Reshaping a minibinder against ribosomal RNA large subunit methyltransferase H

The target is ribosomal RNA large subunit methyltransferase H from Clostridia. Its site combines helices and loops, with both hydrophobic and charged side chains.

Target sequence: MRLRIVCVGKIREKWLSEGIAEYRKRLSRYCETEIVEVPDSPDSLPDKQIAGREGAAILSRVKSSSVVWLMDLSGETMDSAGFSRELMKGFENGGSEITIVIGGSNGFSDEVIDRADRRIRFSDMTFTHPMSRLILLEQCFRAFKIARGETYHK

Starting binder, 82 residues: GDEDDEEREEELREMLEEAKKRLEEARDEDSKEKAEEIMKLLIRDFIEFMDTDGDDLPSEEYQEFLEIFYRAEQIEEELEKR

A model of the two together, with the target as the first chain:
């Protein structure tokens, strides 16, 4: 199984990078985890132009056969058990691969939205892209633990 | 059982309160390097919190912890401007 995470922008904060590395290490027991960073755009550009540039970059890194989910504030909410079931179904449908996209602060282009199979969110709070990576990796790890009947605590 | 759940909830609240104190310490810190070290401890707090929290997400405490990280990123941005 392969989890591809396509992200707009780089993480520069040392403290966030260590948390992301920890969950990638934990995930390695269940799947291959690939993080693909695409360039963000200068804030001086119009929002629609930023979304279009980032959208083209995102789509260039998405495999045509992949199941694609977007981390999106307009997306579906679900509890941890629900997310686990849907993630496992997504691997079954995608040839054991899922691509999850974390966009920039200006949202997604129409082309990215049209390509996506699902839009999901974990919180009503707005996230910066660095936090979204950490949260997504933790939630994926939790989802594998749930799917295998393992718990975080004893 | 129910005693284990109550004990876990109290532990999560204690972790959350400690993380809030750590966030305030980072905000009050003049040194970017020292503030980043404090925020690194927030990552350890988060990992321990998520390891302690059950399968029942999202929770109120989880949402408050996410807000702590949002604030930590704002502190980082403010320190970058100095």
């Amino acid at each position: 199984m392969r989890l591809r995470i396509v992200c707009v922008g780089k993480i520069r904060e040392k403290w966030l990078s260590e948390g992301i590395a920890e969950y990638r290490k934990r995930l390695s027991r269940y799947c291959e985890t690939e993080i693909v960073e695409v360039p963000d755009s200068p804030d001086s550009l119009p929002d629609k132009q930023i979304a279009g540039r980032e959208g083209a970059a995102i789509l260039s890194r998405v495999k045509s056969s992949s199941v694609v989910w977007l981390m999106d504030l307009s997306g579906e909410t679900m509890d941890s058990a629900g997310f686990s079931r849907e993630l496992m179904k997504g691997f079954e449908n995608g040839g054991s691969e899922i691509t999850i996209v974390i966009g920039g602060s200006n949202g997604f282009s129409d082309e990215v939205i049209d390509r996506a199979d699902r839009r999901i969110r974990f919180s009503d709070m707005t996230f910066t892209h660095p936090m979204s990576r950490l949260i997504l990796l933790e939630q994926c790890f939790r989802a594998f633990k749930i799917a295998r009947g393992e718990t975080y605590h004893k | 059982g129910d005693e284990d759940d109550e004990e876990r909830e109290e532990e999560l609240r204690e972790m959350l309160e400690e993380a809030k104190k750590r966030l305030e310490e980072a905000r009050d810190e003049d040194s970017k390097e020292k503030a980043e070290e404090i925020m690194k401890l927030l990552i350890r707090d988060f990992i321990e919190f998520m390891d302690t929290d059950g399968d029942d997400l999202p929770s109120e405490e989880y949402q408050e912890f996410l807000e702590i990280f949002y604030r930590a990123e704002q502190i980082e941005e403010e320190l970058e401007k100095r």

Nothing here is measured in a lab: structures and outcomes are all computed predictions. The binder starts out meeting the target through its second helix, its third helix and the loop between them. Each mutant is built on the best design so far and compared with it. Residues belong to the binder unless marked as the target's.

With I to N at position 43, G to Y at 54, L to E at 66 and E to R at 67, would the binder lose grip?

Result: Yes, its predicted grip loosens greatly, and no reliable docking remains. Before the swaps, I43 rests against target W15 and L16, and L66 against target F127 and I135. Polar replacements probably suit these oily surfaces poorly, though changing loop residue G54 may also disturb its backbone hydrogen bond to target R142.

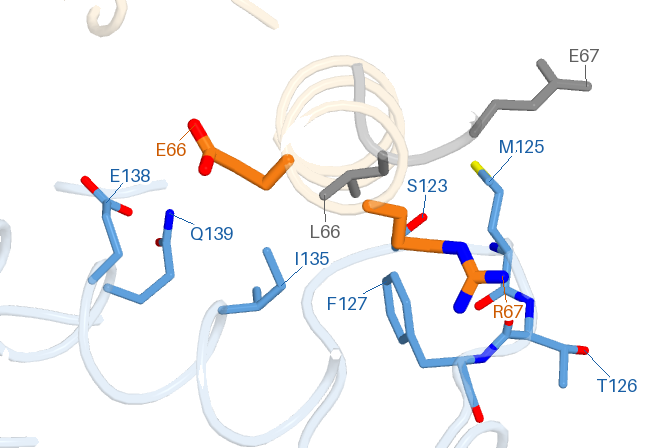
L to E at position 66 and E to R at 67, overlaid on the earlier pose, with old side chains gray, new ones orange and target residues, including M125, F127 and I135, blue. Dashes in these pictures mark polar contacts in a single prediction; some don't hold up in repeat predictions, and the text doesn't count them.

Weaker or stronger: K to R at position 40, D to A at 55, F to L at 69 and Y to K at 70?

Result: Stronger, by prediction, and these swaps carry forward. In the third helix, Y70 only grazes target T126, whereas K70 hydrogen-bonds to that residue's backbone and lies along target M125 and F127. L69 keeps contact with target M131 but leaves target W15, and A55 makes only light contacts. R40 preserves the salt bridge to target E18, which R44 now joins. No single swap can take the credit.

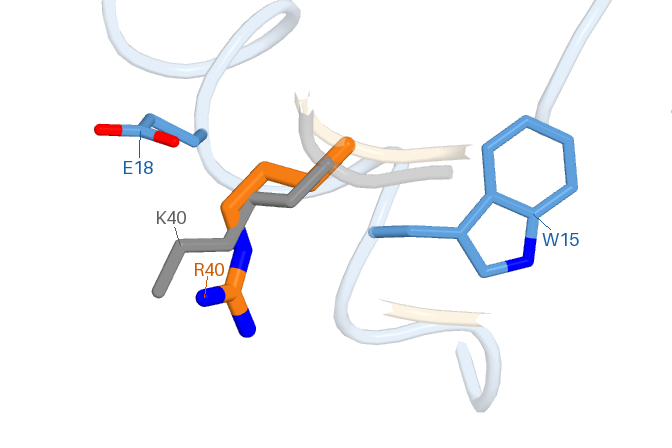
K to R at position 40, beside target W15 and E18.

Does swapping L to F at position 69, K to R at 70, A to G at 72 and E to M at 80 hurt binding?

Result: Yes, predicted binding suffers badly, with no dependable complex. K70's hydrogen bond and A72's contact with target W15 are at stake, and glycine may loosen the third helix. The starting design docks with F69, so that swap alone is a less likely cause.

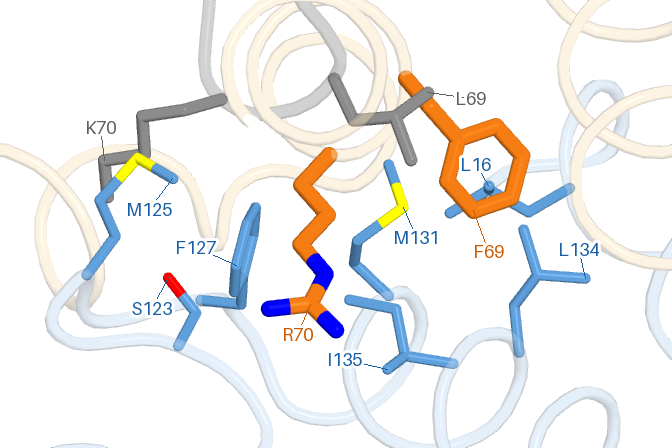
K to R at position 70 and L to F at 69, overlaid on the earlier pose near target F127 and M131.

Rank D to L at position 53 plus E to N at 76 against the best design so far: which binds more strongly?

Result: The mutant is predicted stronger, and both swaps are kept. N76 retains the hydrogen bond to target W15 while removing a negative charge beside target E13, which may ease repulsion. L53 gives up a salt bridge to target R142, but the G54 backbone regains its bond to that arginine. Either swap could be responsible.

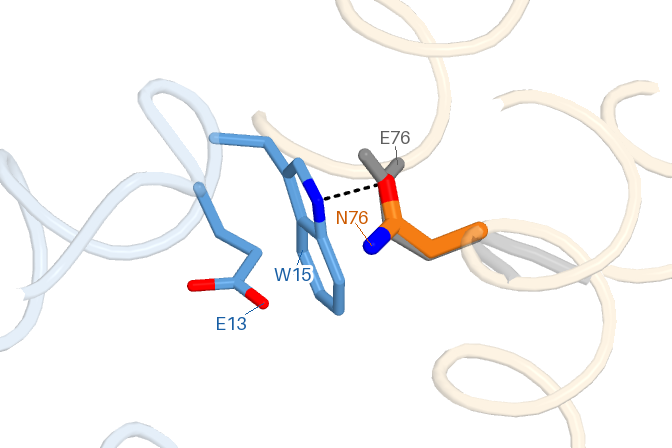
E to N at position 76, beside target E13 and W15.

With R to Q at position 8, E to A at 36, F to I at 46 and K to R at 70, would the binder lose grip?

Result: Yes, its modelled grip is far looser. Position 8 lets go of target H153, and position 46 of target L134. R70 touches target M125 but lacks lysine's bond to the target T126 backbone, suggesting that equal charge does not ensure equal fit.

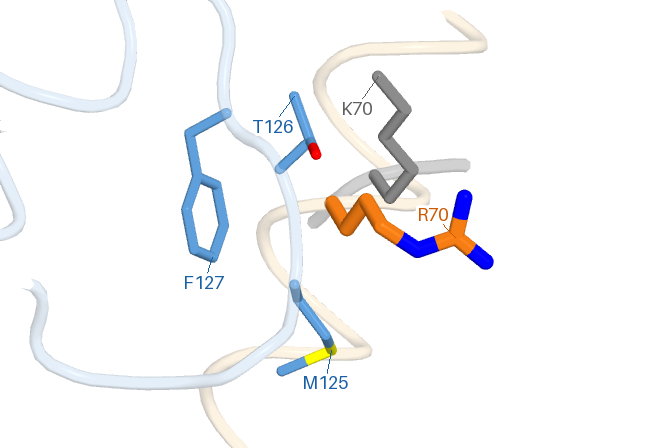
K to R at position 70, with target M125, T126 and F127.

Weaker or stronger: E to A at position 7 and E to R at 67?

Result: Neither; predicted binding is about the same, and the swaps are not kept. Position 7 has no lasting target contact either way. Position 67 leans on target M125 with either charge, probably through the side chain's carbon stem.

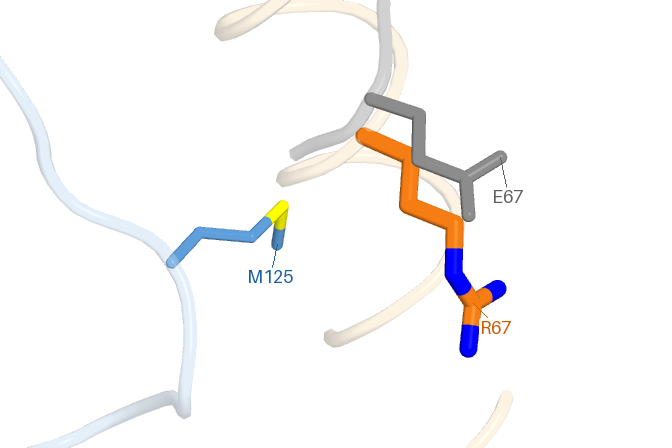
E to R at position 67, beside target M125.

Does swapping R to S at position 40, F to M at 46, D to L at 56 and L to W at 69 hurt binding?

Result: Yes, predicted binding falls sharply. W69 reaches target L16 and L134, but the binder shifts and I43 loses those same partners. The salt bridges to target E18 disappear, and M46 makes no stable contact. Tryptophan may be crowding out its neighbours.

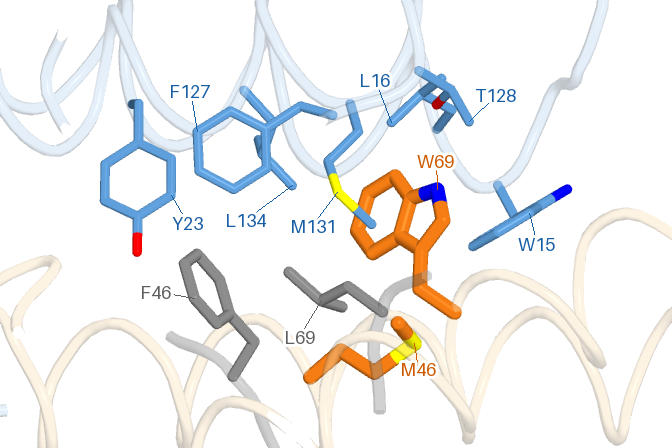
L to W at position 69 and F to M at 46, near target L16, M131 and L134.

Rank E to A at position 33 plus E to D at 36 against the best design so far: which binds more strongly?

Result: The best design so far, by a wide predicted margin. Position 33 stays off the target. E36 only brushes target W15, while the shorter D36 sits near the like charge of target E13. Repulsion may unsettle the second helix: K32 gains a salt bridge to target E13, but R40 and R44 lose theirs to target E18.

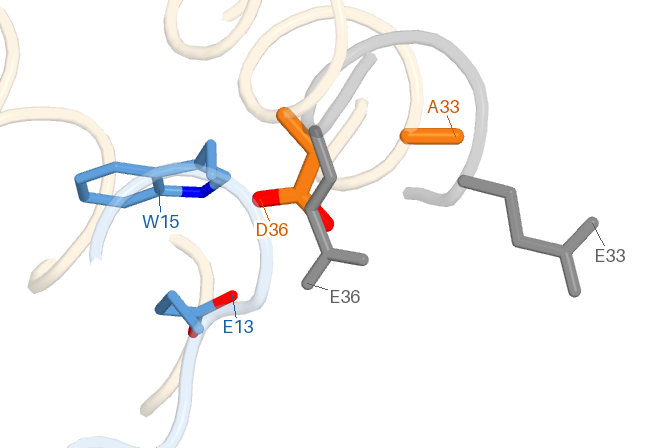
E to D at position 36 and E to A at 33, with target E13 and W15.

With L to W at position 53 and L to N at 66, would the binder lose grip?

Result: Yes, its computed grip loosens greatly. Position 53 only skims the target before and after. N66 still meets target M125 and F127 but no longer target I135, so lost hydrophobic contact is the likelier cause.

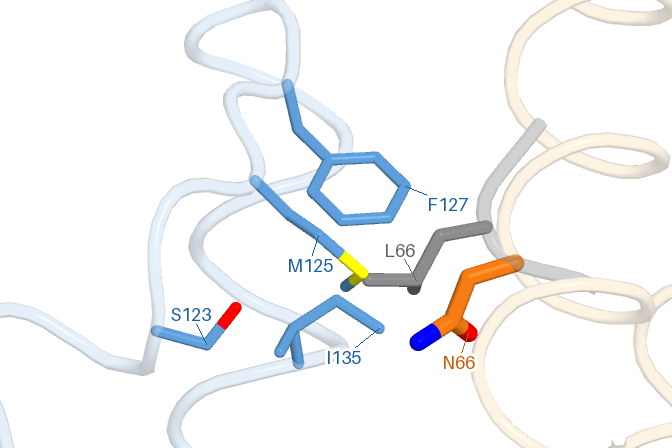
L to N at position 66, with target M125, F127 and I135.

Weaker or stronger: E to T at position 29, M to A at 50, D to G at 56 and E to R at 67?

Result: Weaker, in the prediction. A50 still touches target E138, but its backbone bond to target R142 goes, and F46 and L69 lose hydrophobic contacts. R67 looks harmless in an earlier mutant, so the smaller A50 or a more flexible loop at G56 may be to blame.

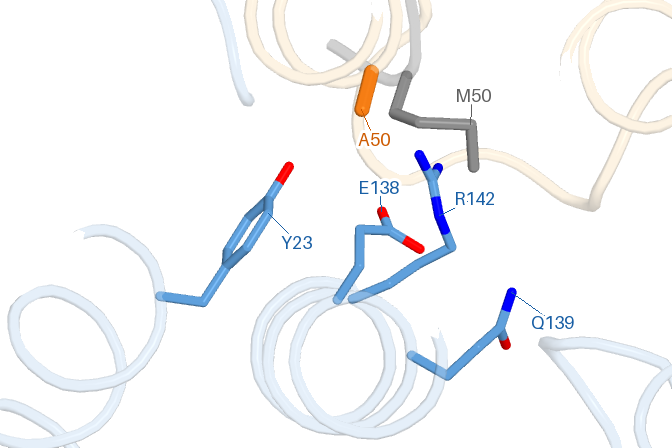
M to A at position 50, near target Y23, E138 and R142.

Does swapping E to W at position 36, D to M at 51, A to Y at 55 and L to D at 66 hurt binding?

Result: Yes, predicted binding is much poorer, with no trustworthy placement. Methionine cannot reproduce D51's salt bridge to target R26, and D66 would press a charge against target F127 and I135. Tyrosine may also be too large where A55 meets target I146.

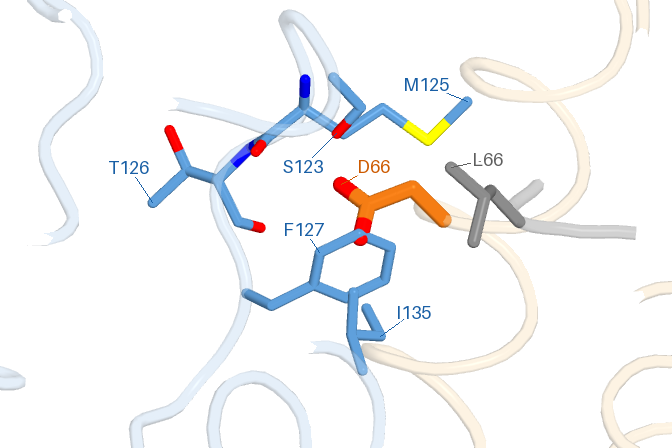
L to D at position 66, overlaid on the earlier pose near target M125, F127 and I135.

Rank M to A at position 50, G to V at 54, A to G at 72 and N to V at 76 against the best design so far: which binds more strongly?

Result: The best design so far is predicted stronger. Target W15 loses its contact with position 72 and its hydrogen bond with position 76, which valine's side chain cannot supply. V54 loses the backbone bond to target R142, although A50 keeps its own this time. The losses may add up.

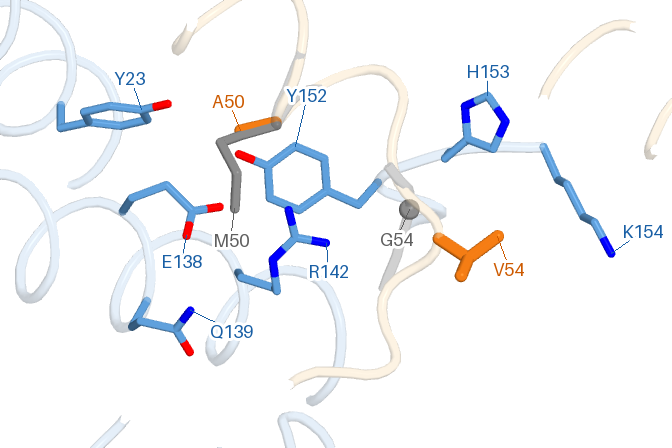
M to A at position 50 and G to V at 54, near target E138, R142 and H153.

With F to W at position 46 and Q to E at 63, would the binder lose grip?

Result: No, its expected grip stays about the same, and neither swap is kept. W46 touches target Y23 and L134 lightly, so another aromatic ring seems acceptable here. Position 63 remains at the fringe, near target S123 and M125.

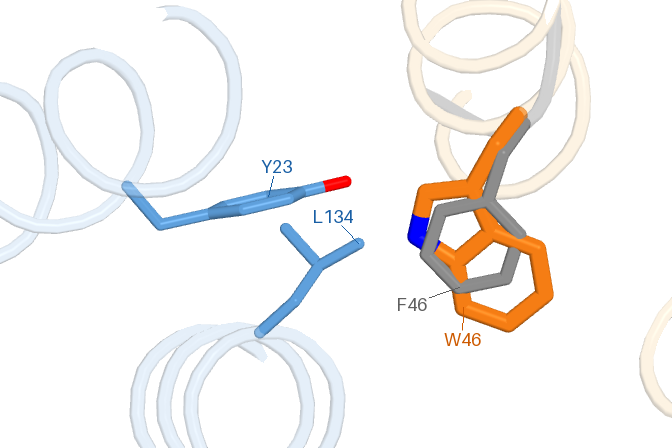
F to W at position 46, beside target Y23 and L134.

Weaker or stronger: F to Y at position 46, L to F at 57, L to F at 66 and E to K at 73?

Result: Far weaker, as modelled. The binder shifts, and every swapped position loses its hold. E73 hydrogen-bonds to the side chain and backbone of target T128, and lysine's charged tip cannot accept such bonds. The larger rings may also fit poorly.

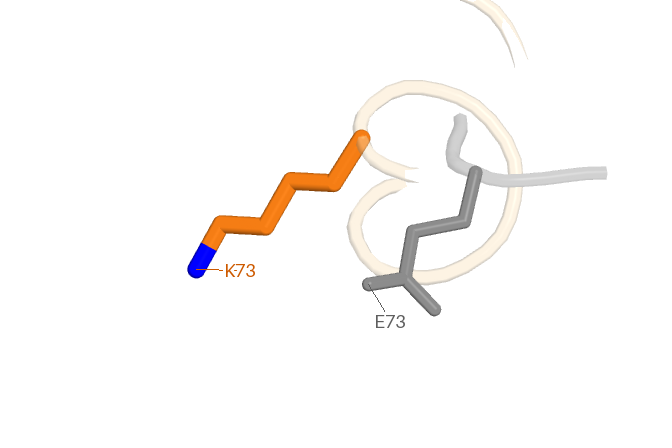
E to K at position 73, with the old binder overlaid on the new pose and no target residue near enough to draw.

Does swapping F to L at position 46, M to Y at 50, G to L at 54 and Y to L at 62 hurt binding?

Result: Yes, predicted binding drops steeply, leaving no credible docking. M50 and G54 bring their backbones up to target R142, an approach that bulkier residues may obstruct. Leucine also lacks the hydroxyl for Y62's hydrogen bond to target Q139.

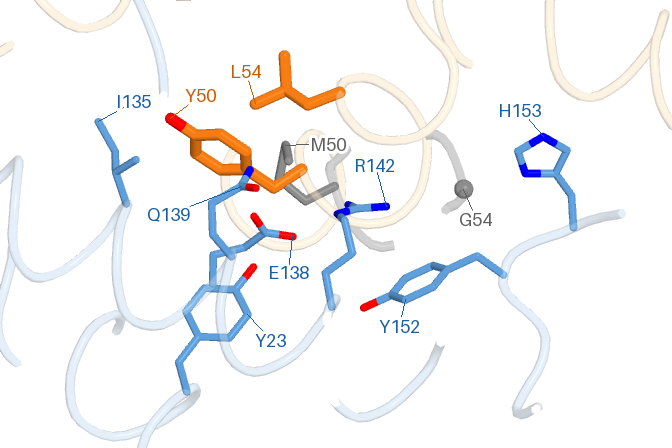
M to Y at position 50 and G to L at 54, overlaid on the earlier pose near target E138, Q139 and R142.

Rank I to D at position 43 plus Y to K at 62 against the best design so far: which binds more strongly?

Result: The best design so far is predicted much stronger, and the mutant finds no convincing position. I43 nestles among target W15, L16 and L134, where burying a charge is probably costly. Replacing Y62, the partner of target Q139, may contribute.

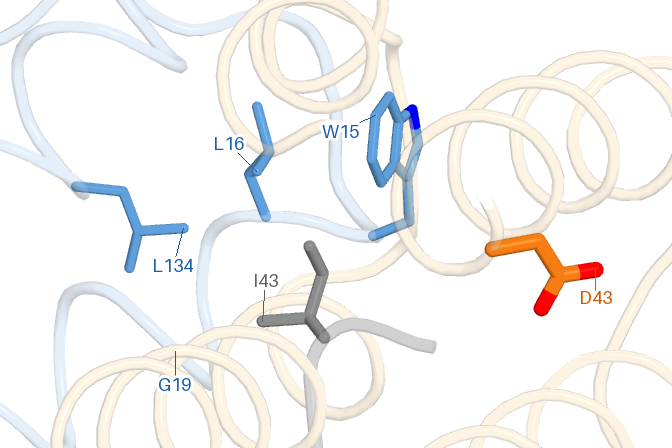
I to D at position 43, overlaid on the earlier pose near target W15, L16 and L134.

The best design overall carries R40, L53, A55, L69, K70 and N76. Its interface is confidently modelled, and it is predicted to bind far better than the start.

Final binder: GDEDDEEREEELREMLEEAKKRLEEARDEDSKEKAEEIMRLLIRDFIEFMDTLGADLPSEEYQEFLEILKRAEQINEELEKR

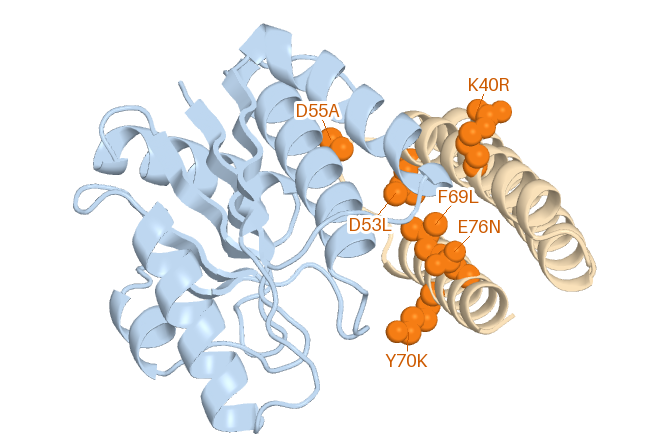
The final complex, with the target pale blue, the binder pale orange and side chains changed from the start as orange spheres.

The predictions favor a hydrophobic centre: I43 against target W15, L16 and L134, phenylalanine or tryptophan at 46 near target L134, L66 against target M125, F127 and I135, and L69 on target M131. M39, A72 and the neutral hydrogen-bonding N76 also engage target W15.

Around that centre they favor matched polar partners: R40 and R44 for target E18, D51 for target R26, Y62 for target Q139, K70 for the target T126 backbone and E73 for target T128. M50 and a small G54 offer their backbones to target R142.

They disfavor polar side chains at 43 and 66, bulk at 54, alanine at 50, arginine at 70, glycine at 72, lysine at 73 and negative charge near target E13. Because every mutant combines swaps, these preferences for single positions remain inferences.